# Designing a minibinder for a DUF736 protein

The target, a DUF736 domain-containing protein from Maritalea myrionectae: MTNEPNIIRFESAEIIGSKGEGRLATLTFDELIFAEPVNSDNEKAPTHQLFANSPRGARVQIGAIWQRENQKGEPYLSITIPQLHFRANLGKAAGQDEQEVQAIIPWNS

The starting binder, 65 residues long: MEEFLRSHSRAELEVVLELLVRMIPELNREIARNGGKLTDKQIDAMVILYDAFEAVDDYLRRQAQ

Backbone model:
């Protein structure tokens, strides 16, 4: 649900290539966010651009979602929003079986 | 990249982060002029800027541990 803090729901279980909508809530930022998939042959490209709406409704690019690999070589999706110094992983939301529903899990900082 | 990071103080690297953060809005304005579609050169720029930001940020987080 878009009202649930730190949840982003994608339109498809195949998250890469699908749009997402959610809410990012921190002590200093609490807004709806939107993920738009990037279509590119470049393997290094981000999987998504991230947007938020300005107070008057302009869509502003705030960051990106990237596919990264952990130390075991397993892929995961991460969010970087540089202007907020915010980094997070996407992961399975508690109590959810749907792959489309992802928790925004902030890094410890 | 590691040699660069190790040869600079925390304060100097935080300036680097600030500069990288300032460059991203410039890129975003260029993308907006292109109707929101990313060109190959814009994707390359995103990759470089975010890679640099994350590398410096990762290093600083390790030093704070």
């Amino acid at each position: 649900m878009t009202n649930e803090p730190n949840i982003i729901r994608f339109e498809s279980a195949e998250i890469i290539g699908s749009k997402g909508e959610g809410r990012l809530a921190t002590l200093t930022f609490d807004e709806l966010i939107f993920a738009e998939p990037v279509n590119s042959d470049n393997e290094k490209a981000p999987t998504h651009q991230l947007f938020a709406n300005s107070p008057r409704g302009a869509r502003v690019q705030i960051g990106a979602i990237w596919q990264r690999e952990n130390q075991k070589g397993e892929p995961y999706l991460s969010i970087t929003i540089p202007q907020l110094h915010f980094r997070a992983n996407l992961g399975k939301a508690a109590g959810q079986d749907e792959q489309e529903v992802q928790a925004i899990i902030p890094w410890n900082s | 990249m590691e040699e660069f990071l190790r040869s600079h103080s925390r304060a100097e690297l935080e300036v680097v982060l600030e500069l990288l953060v300032r460059m991203i809005p410039e890129l975003n304005r260029e993308i907006a002029r292109n109707g929101g579609k990313l060109t190959d050169k814009q994707i390359d720029a995103m990759v470089i800027l975010y890679d640099a930001f994350e590398a410096v940020d990762d290093y600083l987080r390790r030093q704070a541990q």

The site is a set of target strands edged by loops and a short helical turn. It mixes nonpolar surface, such as Trp66 and Pro82, with polar Gln61 and His85 and positively charged Arg68 and Arg87. The binder meets it with its second and third helices and the loop between them.

All structures and binding effects here are computed, so however reasonable they look, they remain predictions. Each round mutates the parent, meaning the best design so far.

## p.Phe53Trp

What does a larger aromatic ring do in the third helix? It is predicted to boost binding. Trp53 keeps phenylalanine's contacts with target Thr80, Pro82 and His85 and also reaches Arg87. Binder Asp57 gains a hydrogen bond to target His85, while binder Leu17 loses touch with that histidine. The site appears to have room for the wider ring, and this design becomes the parent.

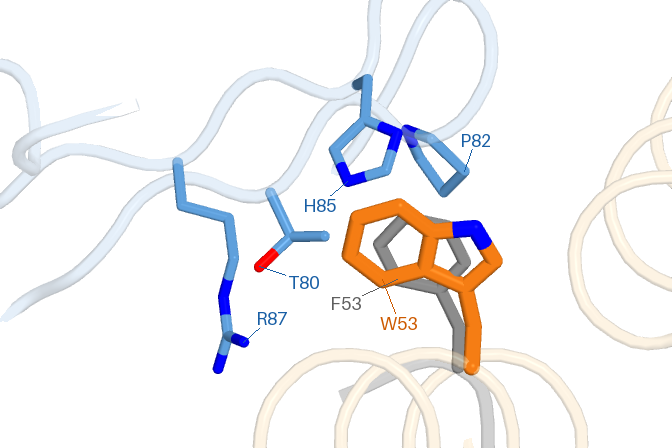
p.Phe53Trp beside target Thr80, Pro82, His85 and Arg87, with the old side chain gray, the new one orange and target residues blue. Only one of the repeated predictions is pictured each time, with dashes for its possible hydrogen bonds; the text counts only contacts that most of the models share.

## p.Asn28Phe

Can a ring replace an amide in the second helix? The mutant is predicted to bind worse. Asn28 hydrogen-bonds to both the backbone and side chain of target Gln61, whereas phenylalanine only rests against it. Nonpolar contact seems a poor exchange for those bonds, and Asn28 stays.

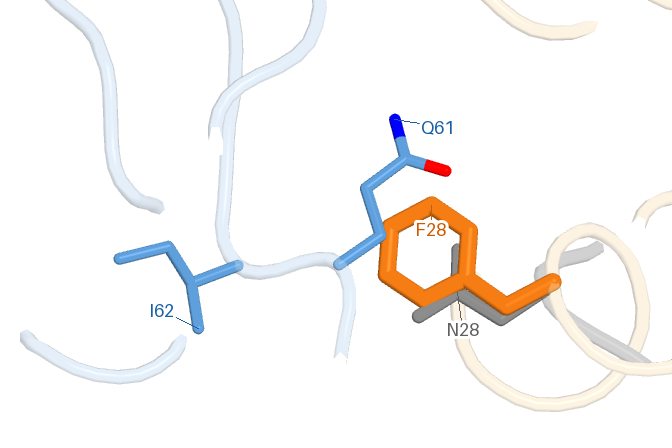
p.Asn28Phe with target Gln61 and Ile62.

## p.Asp58Met

How does an uncharged, flexible side chain fare late in the third helix? It is predicted to diminish binding sharply. Asp58 forms a salt bridge with target Arg87; methionine lies against the arginine but cannot balance its charge, a likely cause of the drop. Binder Glu54 also loses its hydrogen bond to target Thr80. The parent is unchanged.

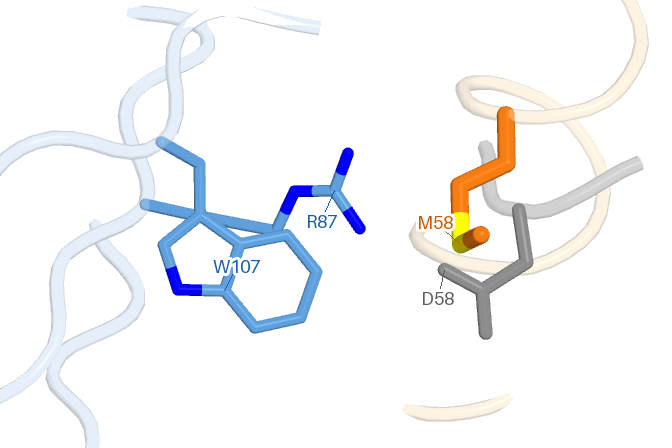
p.Asp58Met with target Arg87 and Trp107.

## p.Tyr50Phe

What follows from removing a hydroxyl midway along the third helix? The design is predicted to bind better. Both rings sit against target Gly63, Ala64, Trp66, Thr80 and Pro82, and binder Met46 now meets target Gln61. Tyrosine's hydroxyl shows no hydrogen bond to the target, so removing it may avoid burying an unpaired polar group. The new parent carries Phe50 and Trp53.

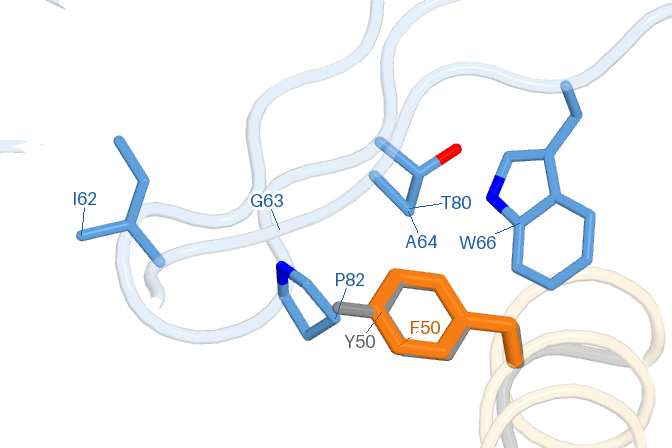
p.Tyr50Phe with target Ile62, Gly63, Ala64, Trp66, Thr80 and Pro82.

## p.Asp58Ala

Does a small side chain suit binder position 58? Alanine is predicted to bind far worse. It hardly reaches target Arg87, so the salt bridge disappears, as does the one from neighboring binder Asp57. Binder Arg61 also leaves target Trp107. Asp58, which is kept, may help organize this end of the interface.

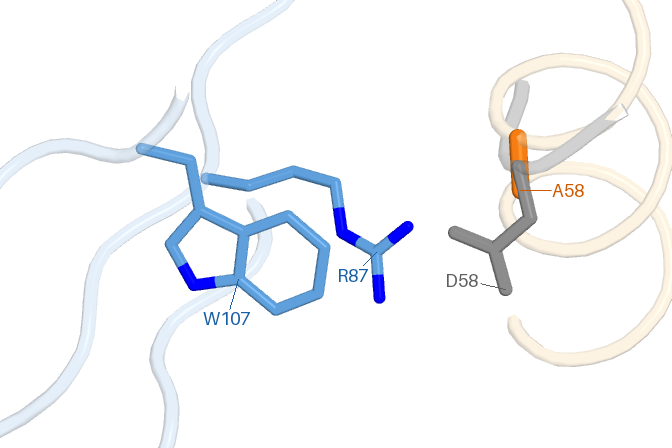
p.Asp58Ala with target Arg87 and Trp107.

## p.Met46Val

What about a short, branched residue early in the third helix? Valine is predicted to diminish binding. Met46 lies against target Gln61, while Val46 touches target Trp66 instead. Lost reach may matter, as may valine's lower preference for helices. Methionine remains.

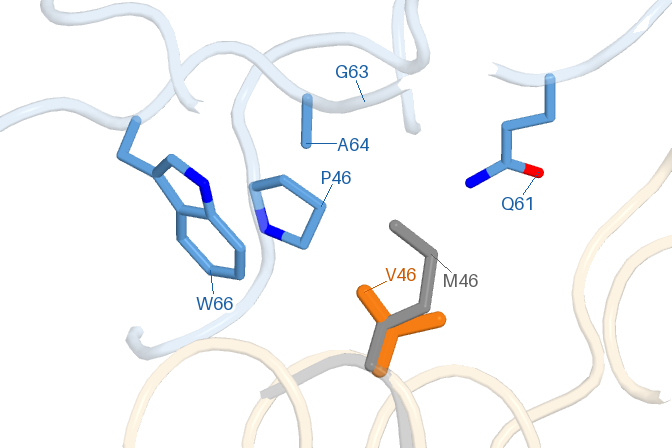
p.Met46Val with target Pro46, Gln61, Gly63, Ala64 and Trp66.

## p.Leu38Tyr

How does tyrosine fare in the binder's loop? This variant is predicted to bind much worse. Leu38 nestles against target Val38 and Gln49. Tyrosine keeps Gln49 and hydrogen-bonds to target Gln61, but gives up Val38, and binder Met46 loses Gln61. The new bond apparently cannot make up for the altered packing, so leucine stays.

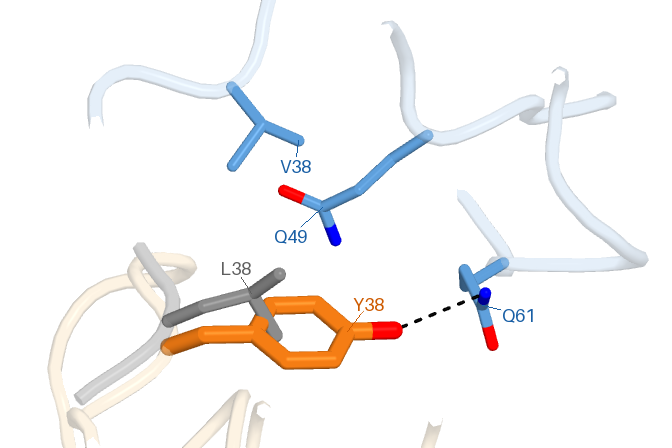
p.Leu38Tyr with target Val38, Gln49 and Gln61.

## p.Asn28Leu

Can a nonpolar residue near asparagine's size serve at binder position 28? Leucine is predicted to diminish binding greatly. It touches target Gln61 and Ile62, but the hydrogen bonds to Gln61 vanish, and binder Asp44 loses its bond to target Asn42. Together with the phenylalanine result, this suggests that polarity matters here. The parent keeps Asn28.

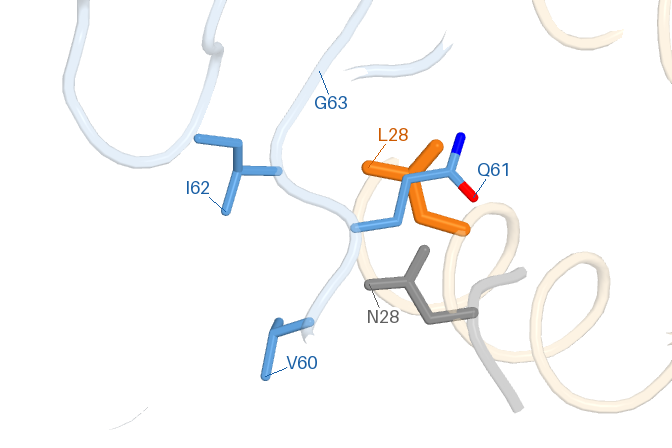
p.Asn28Leu with target Val60, Gln61, Ile62 and Gly63.

## p.Asp58Glu

What happens when binder position 58 keeps its charge but grows longer? The design is predicted to bind far worse. Glutamate only grazes target Arg87, forming no salt bridge, and binder Arg61 again leaves target Trp107. Every replacement tried here loses the bridge, so the placement of the charge probably matters. Asp58 is retained.

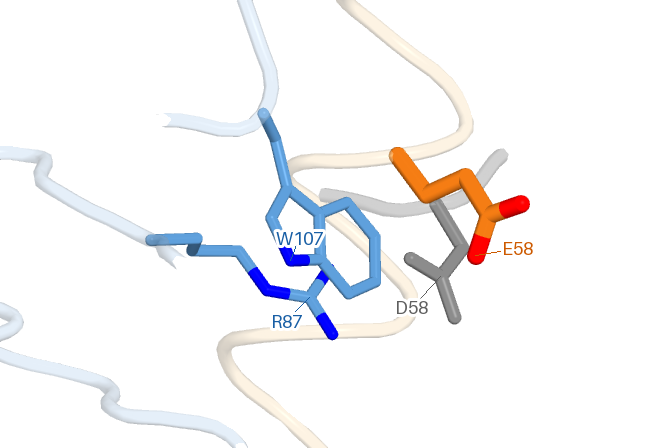
p.Asp58Glu with target Arg87 and Trp107.

## p.Asp57Glu

And the same lengthening one residue earlier? It is predicted to diminish binding substantially. Glu57 preserves the hydrogen bond to target His85 but loses the salt bridge to target Arg87, and binder Glu54 loses its bridge to that arginine too. The extra methylene seems to upset a close-fitting cluster of charges. Asp57 stays.

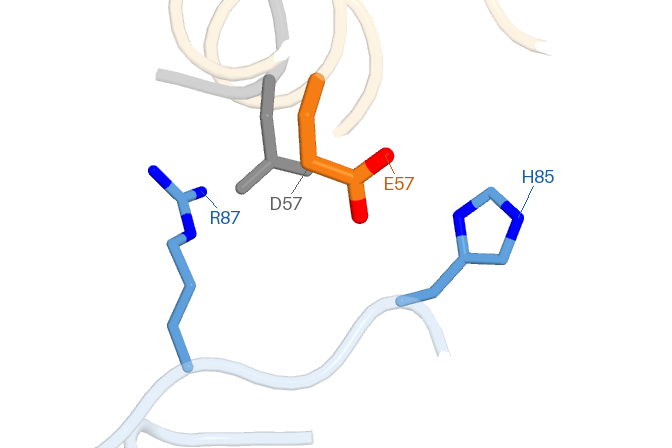
p.Asp57Glu with target His85 and Arg87.

## p.Trp53Ile

How does an aliphatic residue compare at binder position 53? Isoleucine is predicted to leave binding about the same. Of tryptophan's target partners, Thr80, Pro82, His85 and Arg87, it keeps only Pro82, and binder Asp57 loses its hydrogen bond to His85. The contacts do not explain this tolerance, which cautions against crediting tryptophan's earlier gain to size alone. Trp53 remains in the parent.

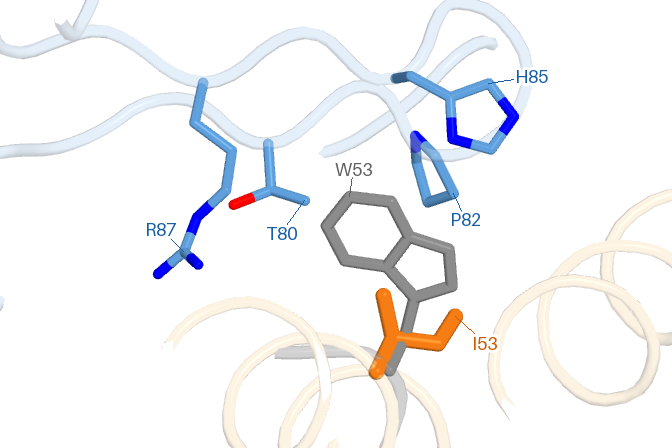
p.Trp53Ile with target Thr80, Pro82, His85 and Arg87.

## p.Met46Lys

What does a positive charge do at binder position 46? The mutant is predicted to bind much worse. Lysine trades contact with target Gln61 for contact with Trp66 and a hydrogen bond to Gln49. It has methionine's reach but, like valine, misses Gln61, and partly burying its charge may add a further cost. Met46 is kept.

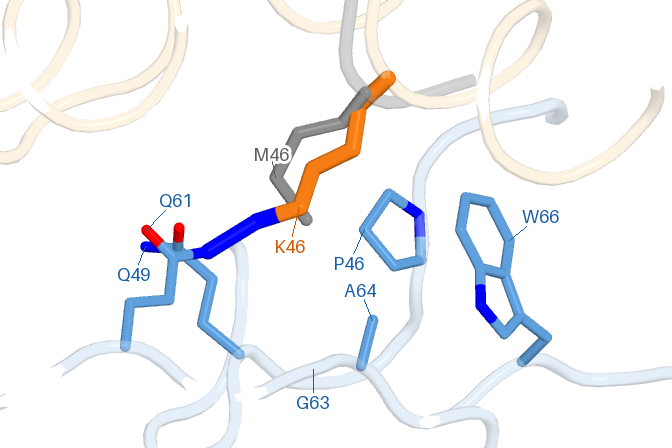
p.Met46Lys with target Pro46, Gln49, Gln61, Gly63, Ala64 and Trp66.

## p.Phe50Leu

Can leucine stand in for the ring at binder position 50? It is predicted to diminish binding steeply. Leucine holds target Trp66 and Pro82 but loses Gly63, Ala64 and Thr80, while binder Val47 parts from Trp66. A broad, flat ring probably covers the surface over the small glycine and alanine better. Phe50 stays.

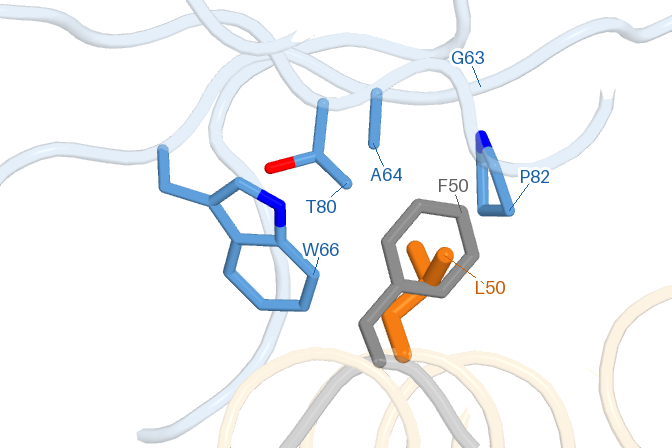
p.Phe50Leu with target Gly63, Ala64, Trp66, Thr80 and Pro82.

## p.Leu38Pro

What comes of stiffening the binder's loop? Proline is predicted to bind worse. It keeps target Val38 but loses Gln49. Binder Asn28 gives up its bond to the backbone of target Gln61 and gains one to Gln49, and binder Asp44 loses its bond to target Asn42. Like tyrosine, proline holds only part of leucine's patch, which may explain the drop. Leu38 remains.

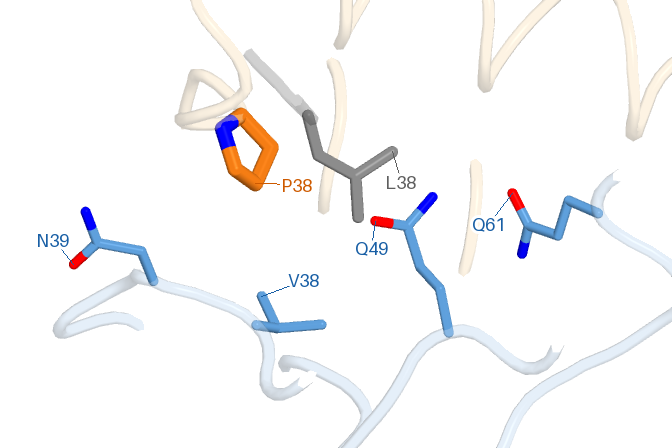
p.Leu38Pro with target Val38, Asn39, Gln49 and Gln61.

## p.Ile24Met

Does a longer, unbranched side chain matter in the second helix? Methionine is predicted to make little difference to binding. Ile24 rests on target Pro82 and Gln83, while Met24 merely brushes Gln61, Ile62 and Qln83's side of the site. The isoleucine's packing may therefore contribute little. The parent keeps Ile24.

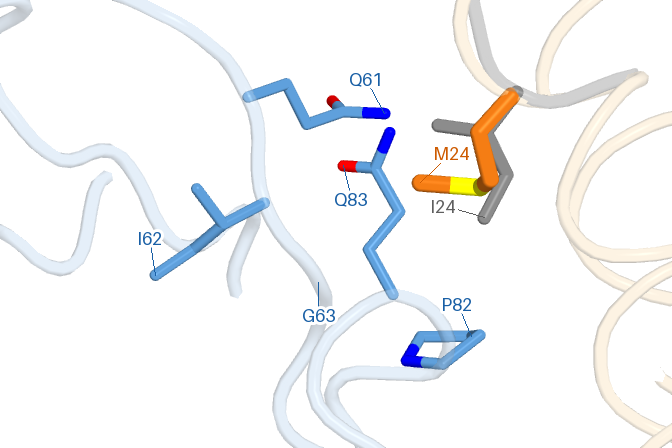
p.Ile24Met with target Gln61, Ile62, Gly63, Pro82 and Gln83.

## p.Ile31Asn

How does a polar residue fare further along the second helix? Asparagine is predicted to diminish binding. Ile31 only skims target Gln49 and Gln61, and Asn31 only skims target Phe51, so direct contacts explain little. Binder Met46 shifts from target Gln61 to target Pro46 and Gln49, suggesting an indirect effect on packing. Ile31 stays.

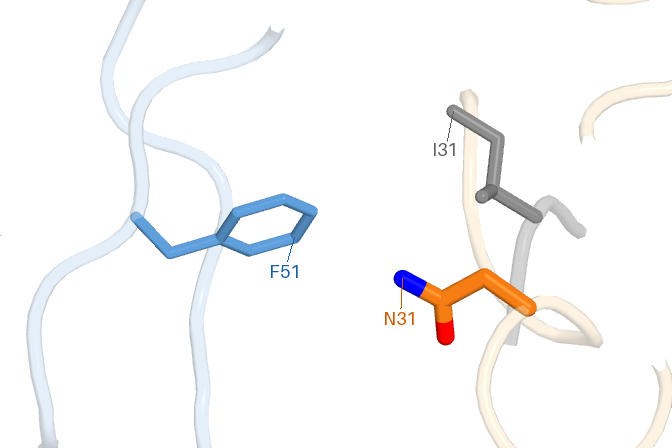
p.Ile31Asn near target Phe51, with the old binder laid onto the new pose.

## The best design

The best design carries p.Tyr50Phe and p.Phe53Trp. It is predicted to bind far better than the starting binder, and its modelled interface is confident.

Its sequence: MEEFLRSHSRAELEVVLELLVRMIPELNREIARNGGKLTDKQIDAMVILFDAWEAVDDYLRRQAQ

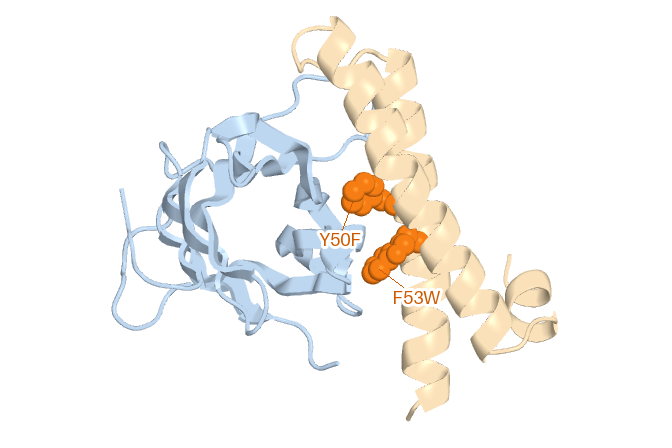
The whole final complex, with the target pale blue, the binder pale orange and the side chains that differ from the start as orange spheres.

## What this target wants

The predictions favor a nonpolar center with precisely placed polar groups around it. At binder position 50 they favor phenylalanine, covering the target surface from Gly63 and Ala64 to Trp66 and Pro82, over both tyrosine and leucine. Binder position 53 is more forgiving: tryptophan improves on phenylalanine, yet isoleucine does about as well as tryptophan. Position 24 likewise accepts isoleucine or methionine.

Around target Arg87, the predictions favor short acids at binder positions 57 and 58, where even glutamate is costly. Binder Asp51 and Glu54 also pair with the target's arginines, though neither is tested by mutation. Near target Gln61 and Gln49, they favor hydrogen-bonding asparagine at binder position 28, supported by nonpolar Ile31, Leu38 and Met46.

The changes to avoid are nonpolar residues at binder position 28, asparagine at 31, tyrosine or proline at 38, valine or lysine at 46, and anything that breaks the salt bridges to target Arg87. A new hydrogen bond is no assurance of better predicted binding when existing packing is lost with it.